Engineer: The target is the sugar 3,4-ketoisomerase QdtA cupin domain-containing protein.

Target sequence: MIEGVNLVNLKQIPDDRGKIMHMLRCDEDHFEKFGEIYFSVVYPEVIKGWHLHKKMVLNYAVPVGMIKLVLYDERDGSSTKGKLMELFIGENNYCLVQF

Starting minibinder: GDDDDDDDEVLMPPNPSEADLRAAIALVRRQRRKLGLKPSPGPGPLFLEYNPDRRPSVVRQFEQGLDEDEEVLEFEVDPKTRKLRLKRR

Modelled complex:
């Protein structure tokens, strides 16, 4: 695994009206601080990226549909520099990816 | 101007293979070097999202911190030509 990347299984609580899909609580070990929350919609067959961030830690969950999330570790000093990860996350593999 | 293709063209087909992804990474790293940008010791890797589903996919994104340093480089894939090109936000 790429150094510093966390995968956390998330609860889905279904009932006859729908479901509750958990994402992140401020009392969890992997929570550090609030910055910003928003939604990104990715249409079928669309690729968004590559993205490069210097200081921001991201938490992704995909409650509708599915994405292939691709991570590449280019960081100097990382024990996993050069590693590429491909993750399929969505309704049928519902988890938080922190990276 | 033009697409500023002073570098090799890289295409990102639907459901890109590892080879496609690594070719794109090579382009990104070369462009970063041309701009004098070093690999960041920061928290995260390069990343890309692809939607292989038949429906729009919704990503709920929670960021731990504000992006004090704006995303320095962003690359995008043209939906018609599938060409990977440099974009800044």
């Amino acid at each position: 695994m790429i150094e510093g990347v966390n995968l956390v299984n998330l609860k889905q609580i279904p009932d006859d009206r729908g479901k509750i899909m958990h994402m992140l609580r401020c009392d969890e070990d992997h929570f550090e601080k609030f910055g910003e929350i928003y939604f990104s919609v990715v249409y079928p067959e669309v690729i968004k990226g590559w993205h490069l961030h210097k200081k921001m830690v991201l938490n992704y969950a995909v409650p509708v549909g599915m994405i292939k999330l691709v991570l590449y570790d280019e960081r100097d000093g990382s024990s996993t520099k050069g590693k590429l990860m491909e993750l399929f996350i969505g309704e049928n593999n519902y988890c938080l990816v922190q990276f | 101007g033009d697409d500023d293709d002073d570098d090799d063209e890289v295409l990102m087909p639907p459901n890109p293979s590892e080879a496609d992804l690594r070719a794109a990474i090579a382009l990104v790293r070369r462009q970063r070097r041309k701009l004098g940008l070093k690999p960041s010791p920061g928290p995260g890797p390069l990343f890309l999202e692809y939607n292989p589903d038949r429906r729009p996919s919704v990503v709920r994104q929670f960021e731990q911190g504000l992006d004090e340093d704006e995303e320095v480089l962003e690359f995008e894939v043209d939906p018609k030509t599938r060409k990977l090109r440099l974009k800044r936000r």

Analyst: All structures and binding effects here come from a model's predictions, and none is measured.

Engineer: The first trial makes E49M and E63R in the binder. E49 hydrogen-bonds to target Y60 and lies against I67, while E63 sits near the target's like-charged E36.

Analyst: Predicted binding is improved, and this becomes the reference. M49 gives up the Y60 hydrogen bond but packs against target V42, K48 and I67. R63 forms a salt bridge with E36. Replacing repulsion with attraction probably helps, though the methionine may contribute too.

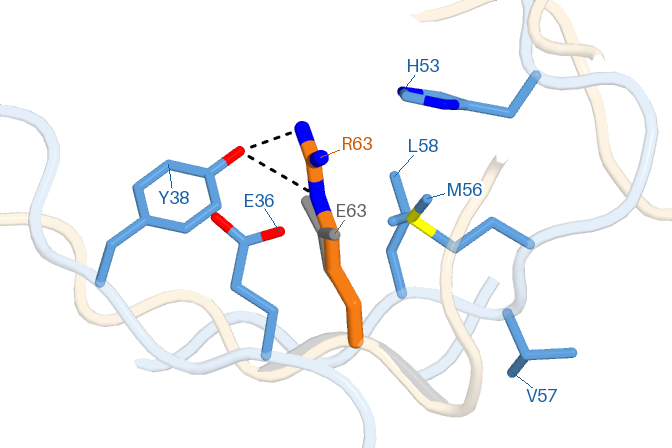
Close-up of E63R near target E36, Y38 and M56, with the old side chain gray, the new one orange and target residues blue. The close-ups each come from a single predicted structure, whose polar contacts are dashed; the text counts only contacts that most of the models share.

Engineer: What about N51V with V58Y? Binder N51 hydrogen-bonds to the backbone of target V42, Y43, E45 and V46. V58 touches target F39 and pairs with the backbone of V64.

Analyst: That design is predicted to bind more weakly. V51 loses those hydrogen bonds and touches only target M66, while Y58 pairs with target S40 instead. The switch of partners suggests a disturbed strand alignment.

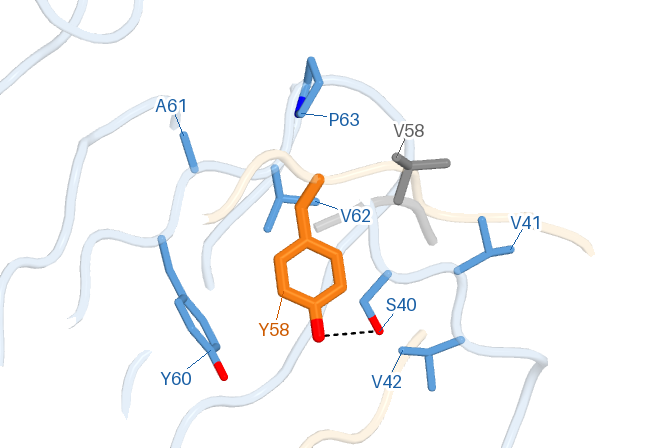
V58Y beside target S40, V42 and V62.

Engineer: Next are I25M and D69Y. Helix residue I25 rests on target W50 and Y72, and loop residue D69 only grazes target K54 and K55.

Analyst: Predicted binding is reduced. M25 keeps both aromatic partners, and Y69 finds no lasting contact. Removing an acid near lysines could be the cost, as could the greater flexibility of methionine.

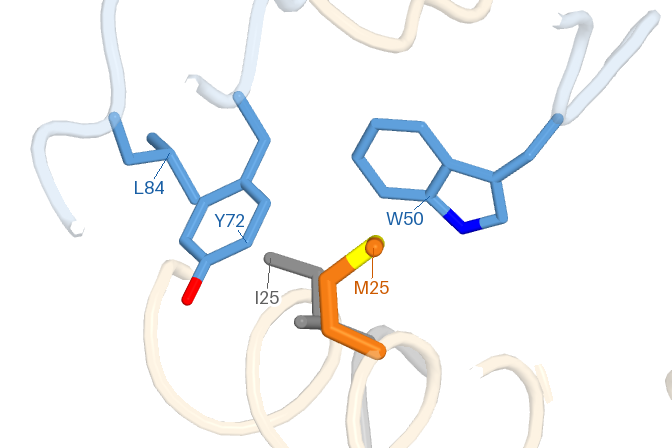
I25M with target W50, Y72 and L84.

Engineer: And Q64I with E76F? Q64 hydrogen-bonds to the backbone of target E32 and K33, whereas E76 just brushes target G49.

Analyst: The pair is predicted to be damaging. I64 packs against target E32, K33 and V57, but its side chain cannot hydrogen-bond. F76 still hardly reaches the target. The design seems to trade polar bonds for too little hydrophobic burial.

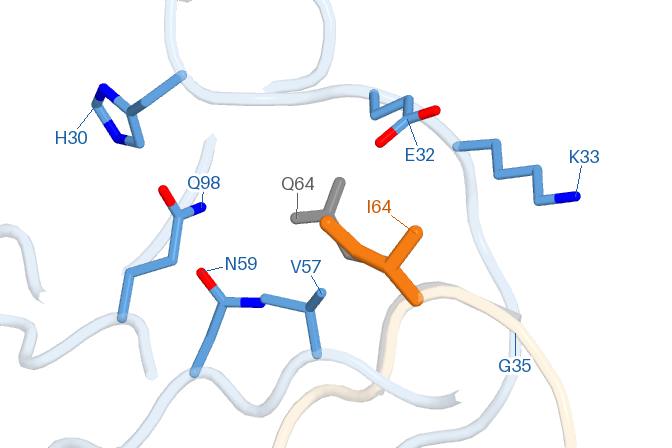
Q64I among target E32, K33 and V57.

Engineer: Another trial combines D67P and F75E. D67 has no stable target contact in the reference. F75 pairs with the backbone of target W50 and packs against that residue.

Analyst: The model predicts weaker binding. P67 picks up target M56, while E75 retains the backbone bond but loses the packing. Uncovering the tryptophan is a plausible cause, although proline also restricts the binder's loop.

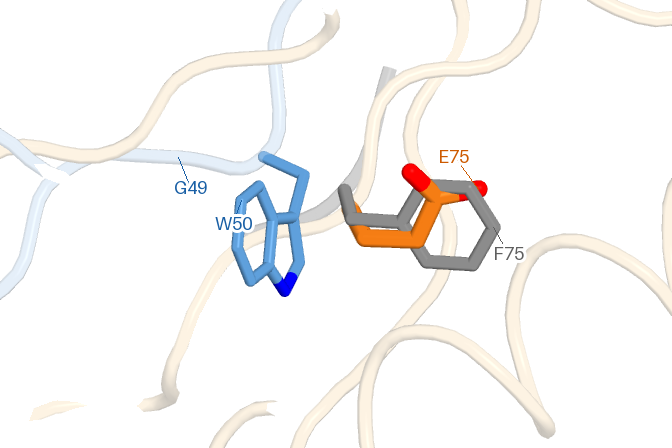
F75E next to target G49 and W50.

Engineer: How about I25L and V28T in the helix? Both original residues touch target W50, and I25 also meets Y72.

Analyst: Predicted binding is greatly reduced. L25 keeps its partners, but T28 and binder A24 no longer hold W50. Threonine resembles valine in shape, so its hydroxyl may be unwelcome on this hydrophobic face. The leucine could share the blame.

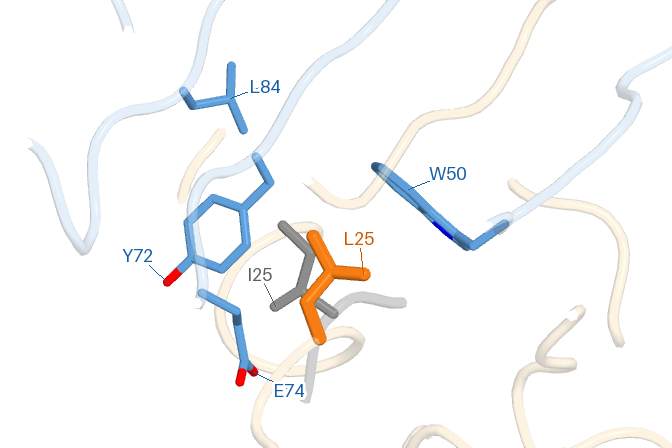
I25L facing target W50 and Y72.

Engineer: Then come L21R and V28D. L21 lies against target V70 and E86, and V28 against W50.

Analyst: This variant is predicted to bind far more weakly. The model cannot place it reliably, so there are no new contacts to interpret. Charging these hydrophobic positions probably disrupts how the helix sits on the target.

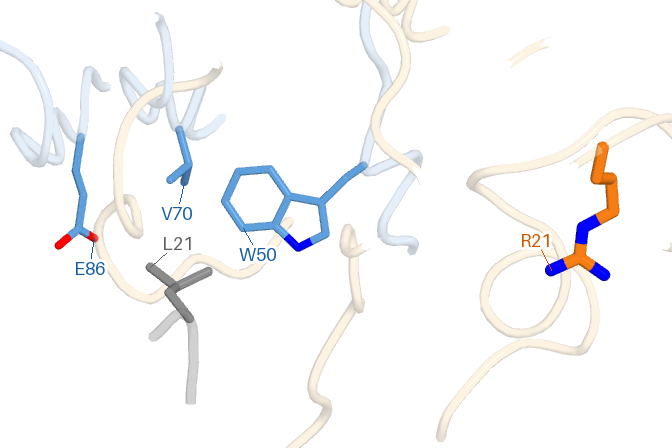
L21R laid onto the earlier design's pose, near target W50, V70 and E86.

Engineer: What happens with R63E and E76Y? R63 has the salt bridge to target E36, and E76 is at the fringe of target G49.

Analyst: Predicted binding is reduced. E63 again faces a like charge, and Y76 only skims target I47 and G49. This fits a preference for positive charge opposite E36, though the accompanying tyrosine prevents a clean test.

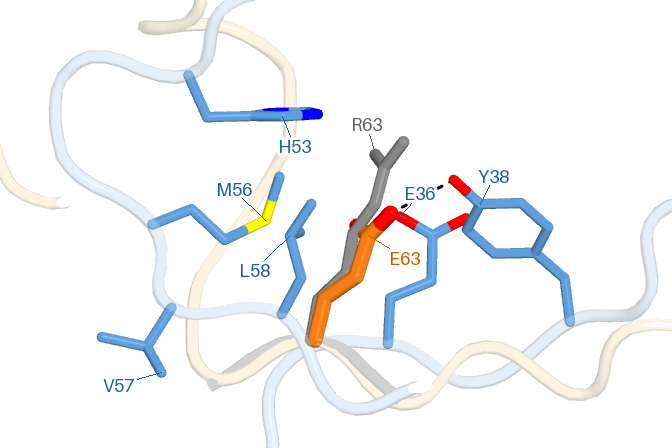
R63E near target E36, Y38 and L58.

Engineer: Take A24E with E70N. A24 touches target W50, while E70 makes no persistent contact.

Analyst: Together they are predicted to be damaging. E24 keeps touching W50 and adds a hydrogen bond to it, and N70 reaches target M56, although binder R29 loses target Y72. These contacts don't clearly explain the result.

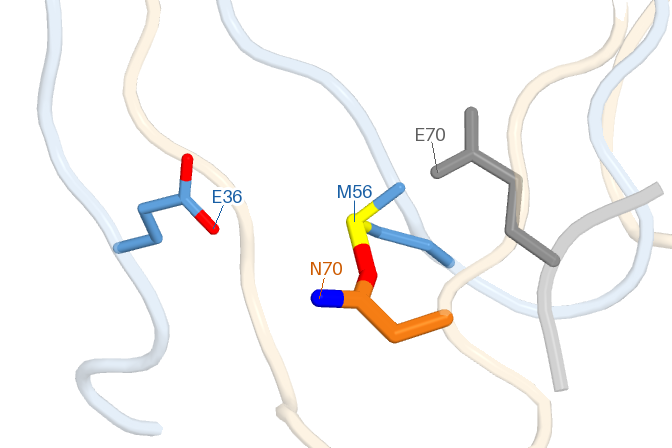
E70N near target E36 and M56, with the old binder laid onto the new pose.

Engineer: Next, L46V and S57V, both in strands. L46 packs against target W50, L52 and Y72. S57 pairs with target V42 and hydrogen-bonds to the backbone of M66.

Analyst: The design is predicted to bind more weakly. V46 preserves the leucine's contacts and adds target E74. V57 stays paired with V42 but loses the M66 bond and its contact with G65, so the missing hydroxyl is a reasonable suspect.

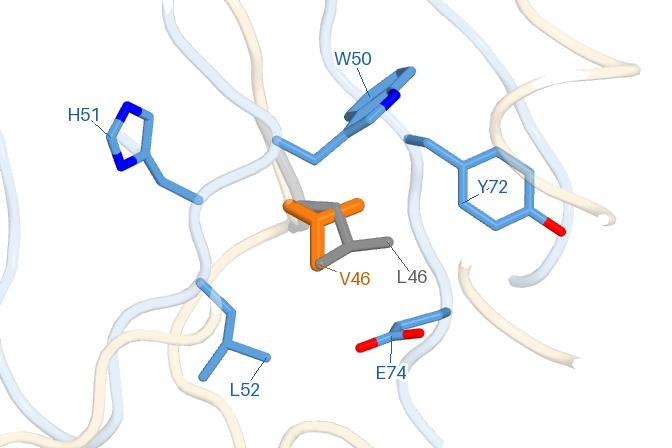
L46V beside target W50, L52 and Y72.

Engineer: What of L37W with F47R? Loop residue L37 has no regular target partner. F47 sits among target H51, H53, L58, Y60 and F99.

Analyst: Predicted binding is greatly improved, making this the new reference. W37 packs against target L52, H53 and K54. R47 still touches H51, L58 and F99, and now hydrogen-bonds to H53 and Y60. Tryptophan appears to extend the interface, while arginine's long chain and polar tip may suit this partly polar pocket. Their shares of the gain are unknown.

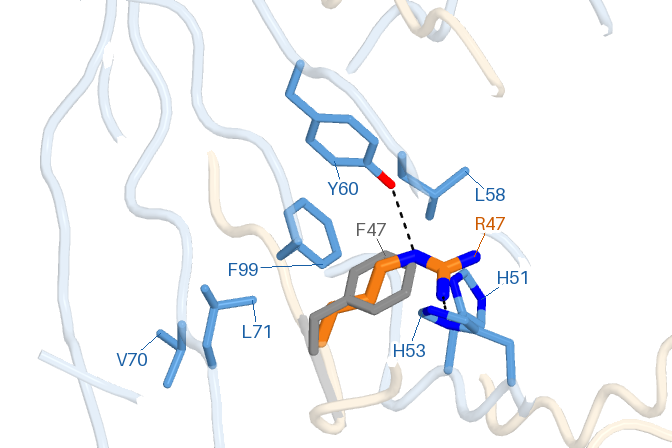
F47R among target H51, H53, L58, Y60 and F99.

Engineer: From there, consider W37D and S57M. W37 covers target L52, H53 and K54, and S57 has its hydrogen bond to target M66.

Analyst: These mutations are predicted to be severely damaging. D37 forms a salt bridge with K54 but gives up the tryptophan's packing. M57 gains target I67 and loses the M66 bond. The new contacts apparently cannot replace the broad ring and the hydroxyl.

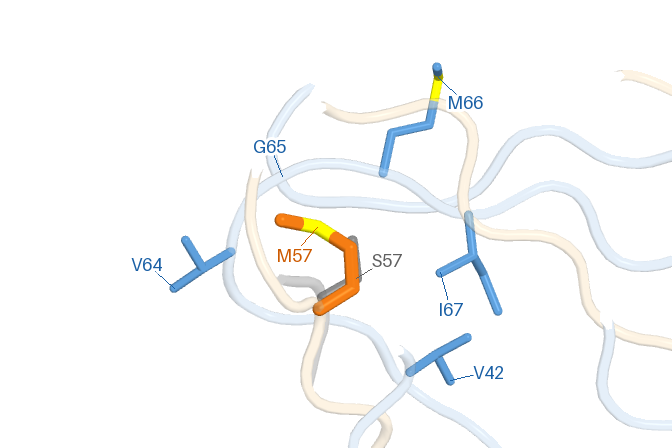
S57M with target V42, G65, M66 and I67.

Engineer: And R32N with R63K? R32 makes a salt bridge to target E74. In this reference, R63 lies against target E36, M56 and L58.

Analyst: Predicted binding is reduced. N32 scarcely reaches target L52 and E74, while K63 keeps the arginine's contacts and forms a salt bridge with E36. That points tentatively to the lost charge pair at E74.

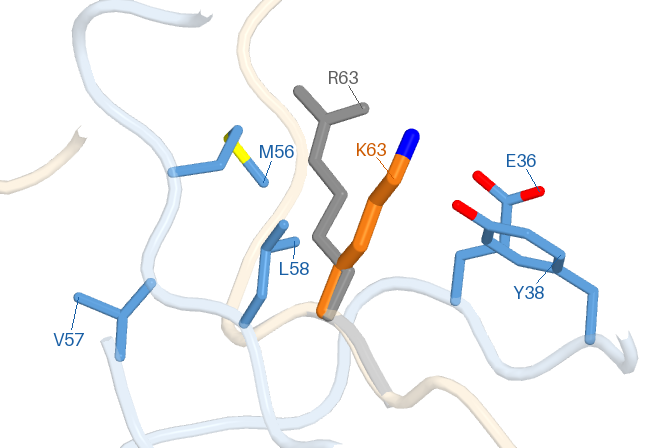
R63K near target E36, Y38 and M56.

Engineer: Now L46D and R60A. L46 touches target W50, L52, Y72 and E74, and R60 lies against target M23, I37 and F39.

Analyst: The variant is predicted to bind more tightly and takes over as the reference. D46 still touches W50 and L52, A60 still touches M23 and F39, and both keep their backbone pairing. Alanine may help by removing a charge from hydrophobic surroundings. The contacts show no obvious benefit from aspartate, and neither mutation appears alone.

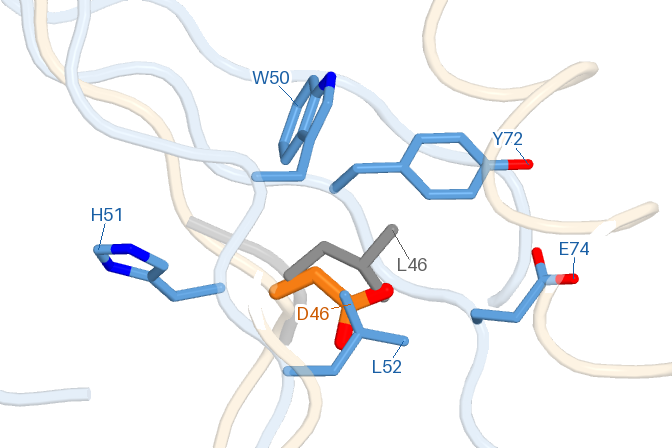
L46D beside target W50, L52, Y72 and E74.

Engineer: How do L21M and P45E fare? L21 touches target V70, while P45 nestles among target I2, V5, L71, Y72, D73 and F99.

Analyst: Weaker binding is predicted. M21 keeps V70, but E45 leaves the proline's pocket and only brushes target H51, L52, H53 and R75. A compact, nonpolar ring probably suits that largely hydrophobic site better than an acid does.

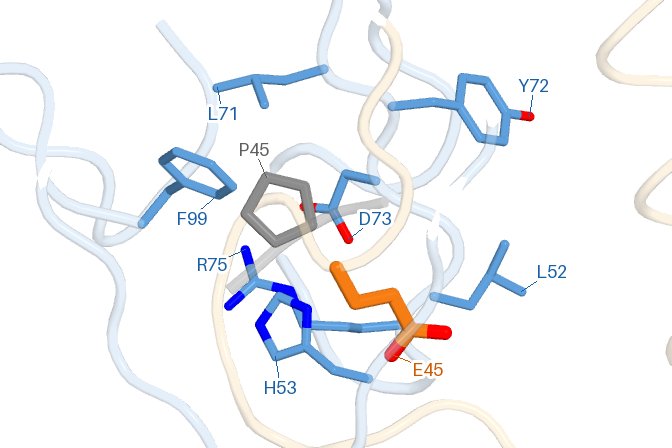
P45E near target L71, Y72, R75 and F99.

Engineer: What about I25V and V58T? I25 packs against target W50 and Y72, and V58 against target F39 and V64.

Analyst: Predicted binding is reduced, although both replacements keep the same partners. The contacts offer little explanation. A smaller residue in the helix or a hydroxyl beside hydrophobic groups might fit less well.

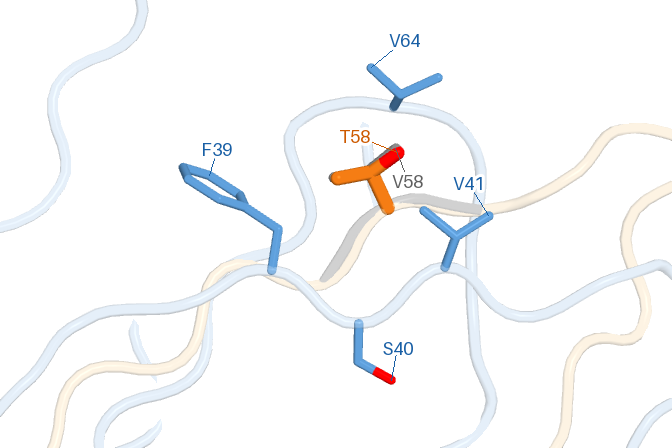
V58T beside target F39 and V64.

Engineer: Then W37A with R47F? W37 rests on target L52, H53 and K54. R47 packs against target H51, L58 and F99 and hydrogen-bonds to Y60.

Analyst: This combination is predicted to be damaging. A37 has no lasting contact, and F47 fills the pocket, reaching target L69, without the Y60 hydrogen bond. The result supports tryptophan and arginine as a pair but does not separate them.

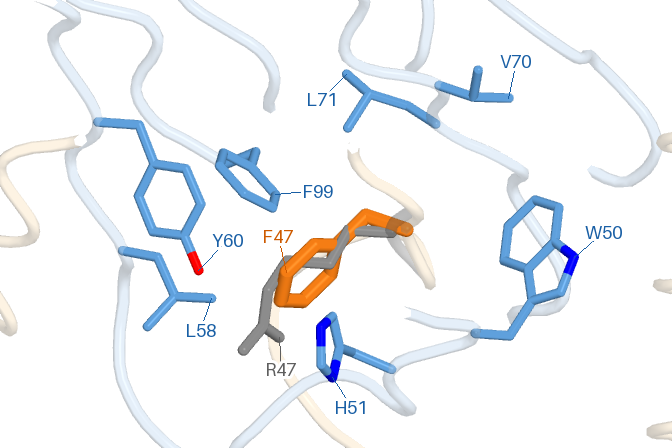
R47F among target H51, L58, Y60 and F99.

Engineer: Which design is best overall?

Analyst: The reference carrying L37W, L46D, F47R, E49M, R60A and E63R. It has a confidently modelled interface and is predicted to bind far more tightly than the starting design.

Final sequence: GDDDDDDDEVLMPPNPSEADLRAAIALVRRQRRKLGWKPSPGPGPDRLMYNPDRRPSVVAQFRQGLDEDEEVLEFEVDPKTRKLRLKRR

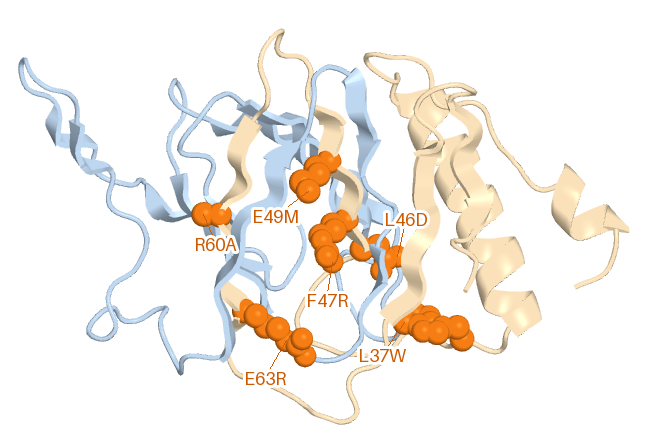
The whole final complex, with the target pale blue, the binder pale orange and side chains that differ from the start as orange spheres.

Engineer: What does this target want from a binder?

Analyst: The predictions favor backbone pairing along binder strands 46–51 and 57–64, supported by hydrophobic packing. Binder L21 covers target V70, while I25, V28 and F75 gather around target W50. P45 fills the pocket by target L71 and F99, W37 covers target L52 through K54, and M49 meets target V42 and I67. Nonpolar A60 and V58 lie against target F39.

The favored polar groups have specific partners. Binder N51, S57 and Q64 hydrogen-bond to the target's backbone, and R47 reaches target Y60. Positive charges at binder positions 32 and 63 face target E74 and E36.

The predictions argue against polar residues at binder position 28, an acid at 45 or 63, shrinking W37, and replacing the backbone-binding side chains with hydrophobic ones. Even conservative changes at 25 appear only in designs with reduced predicted binding, and aromatics at 69 or 76 find little to hold. Since every trial changes a pair of residues, each single-position preference remains an inference.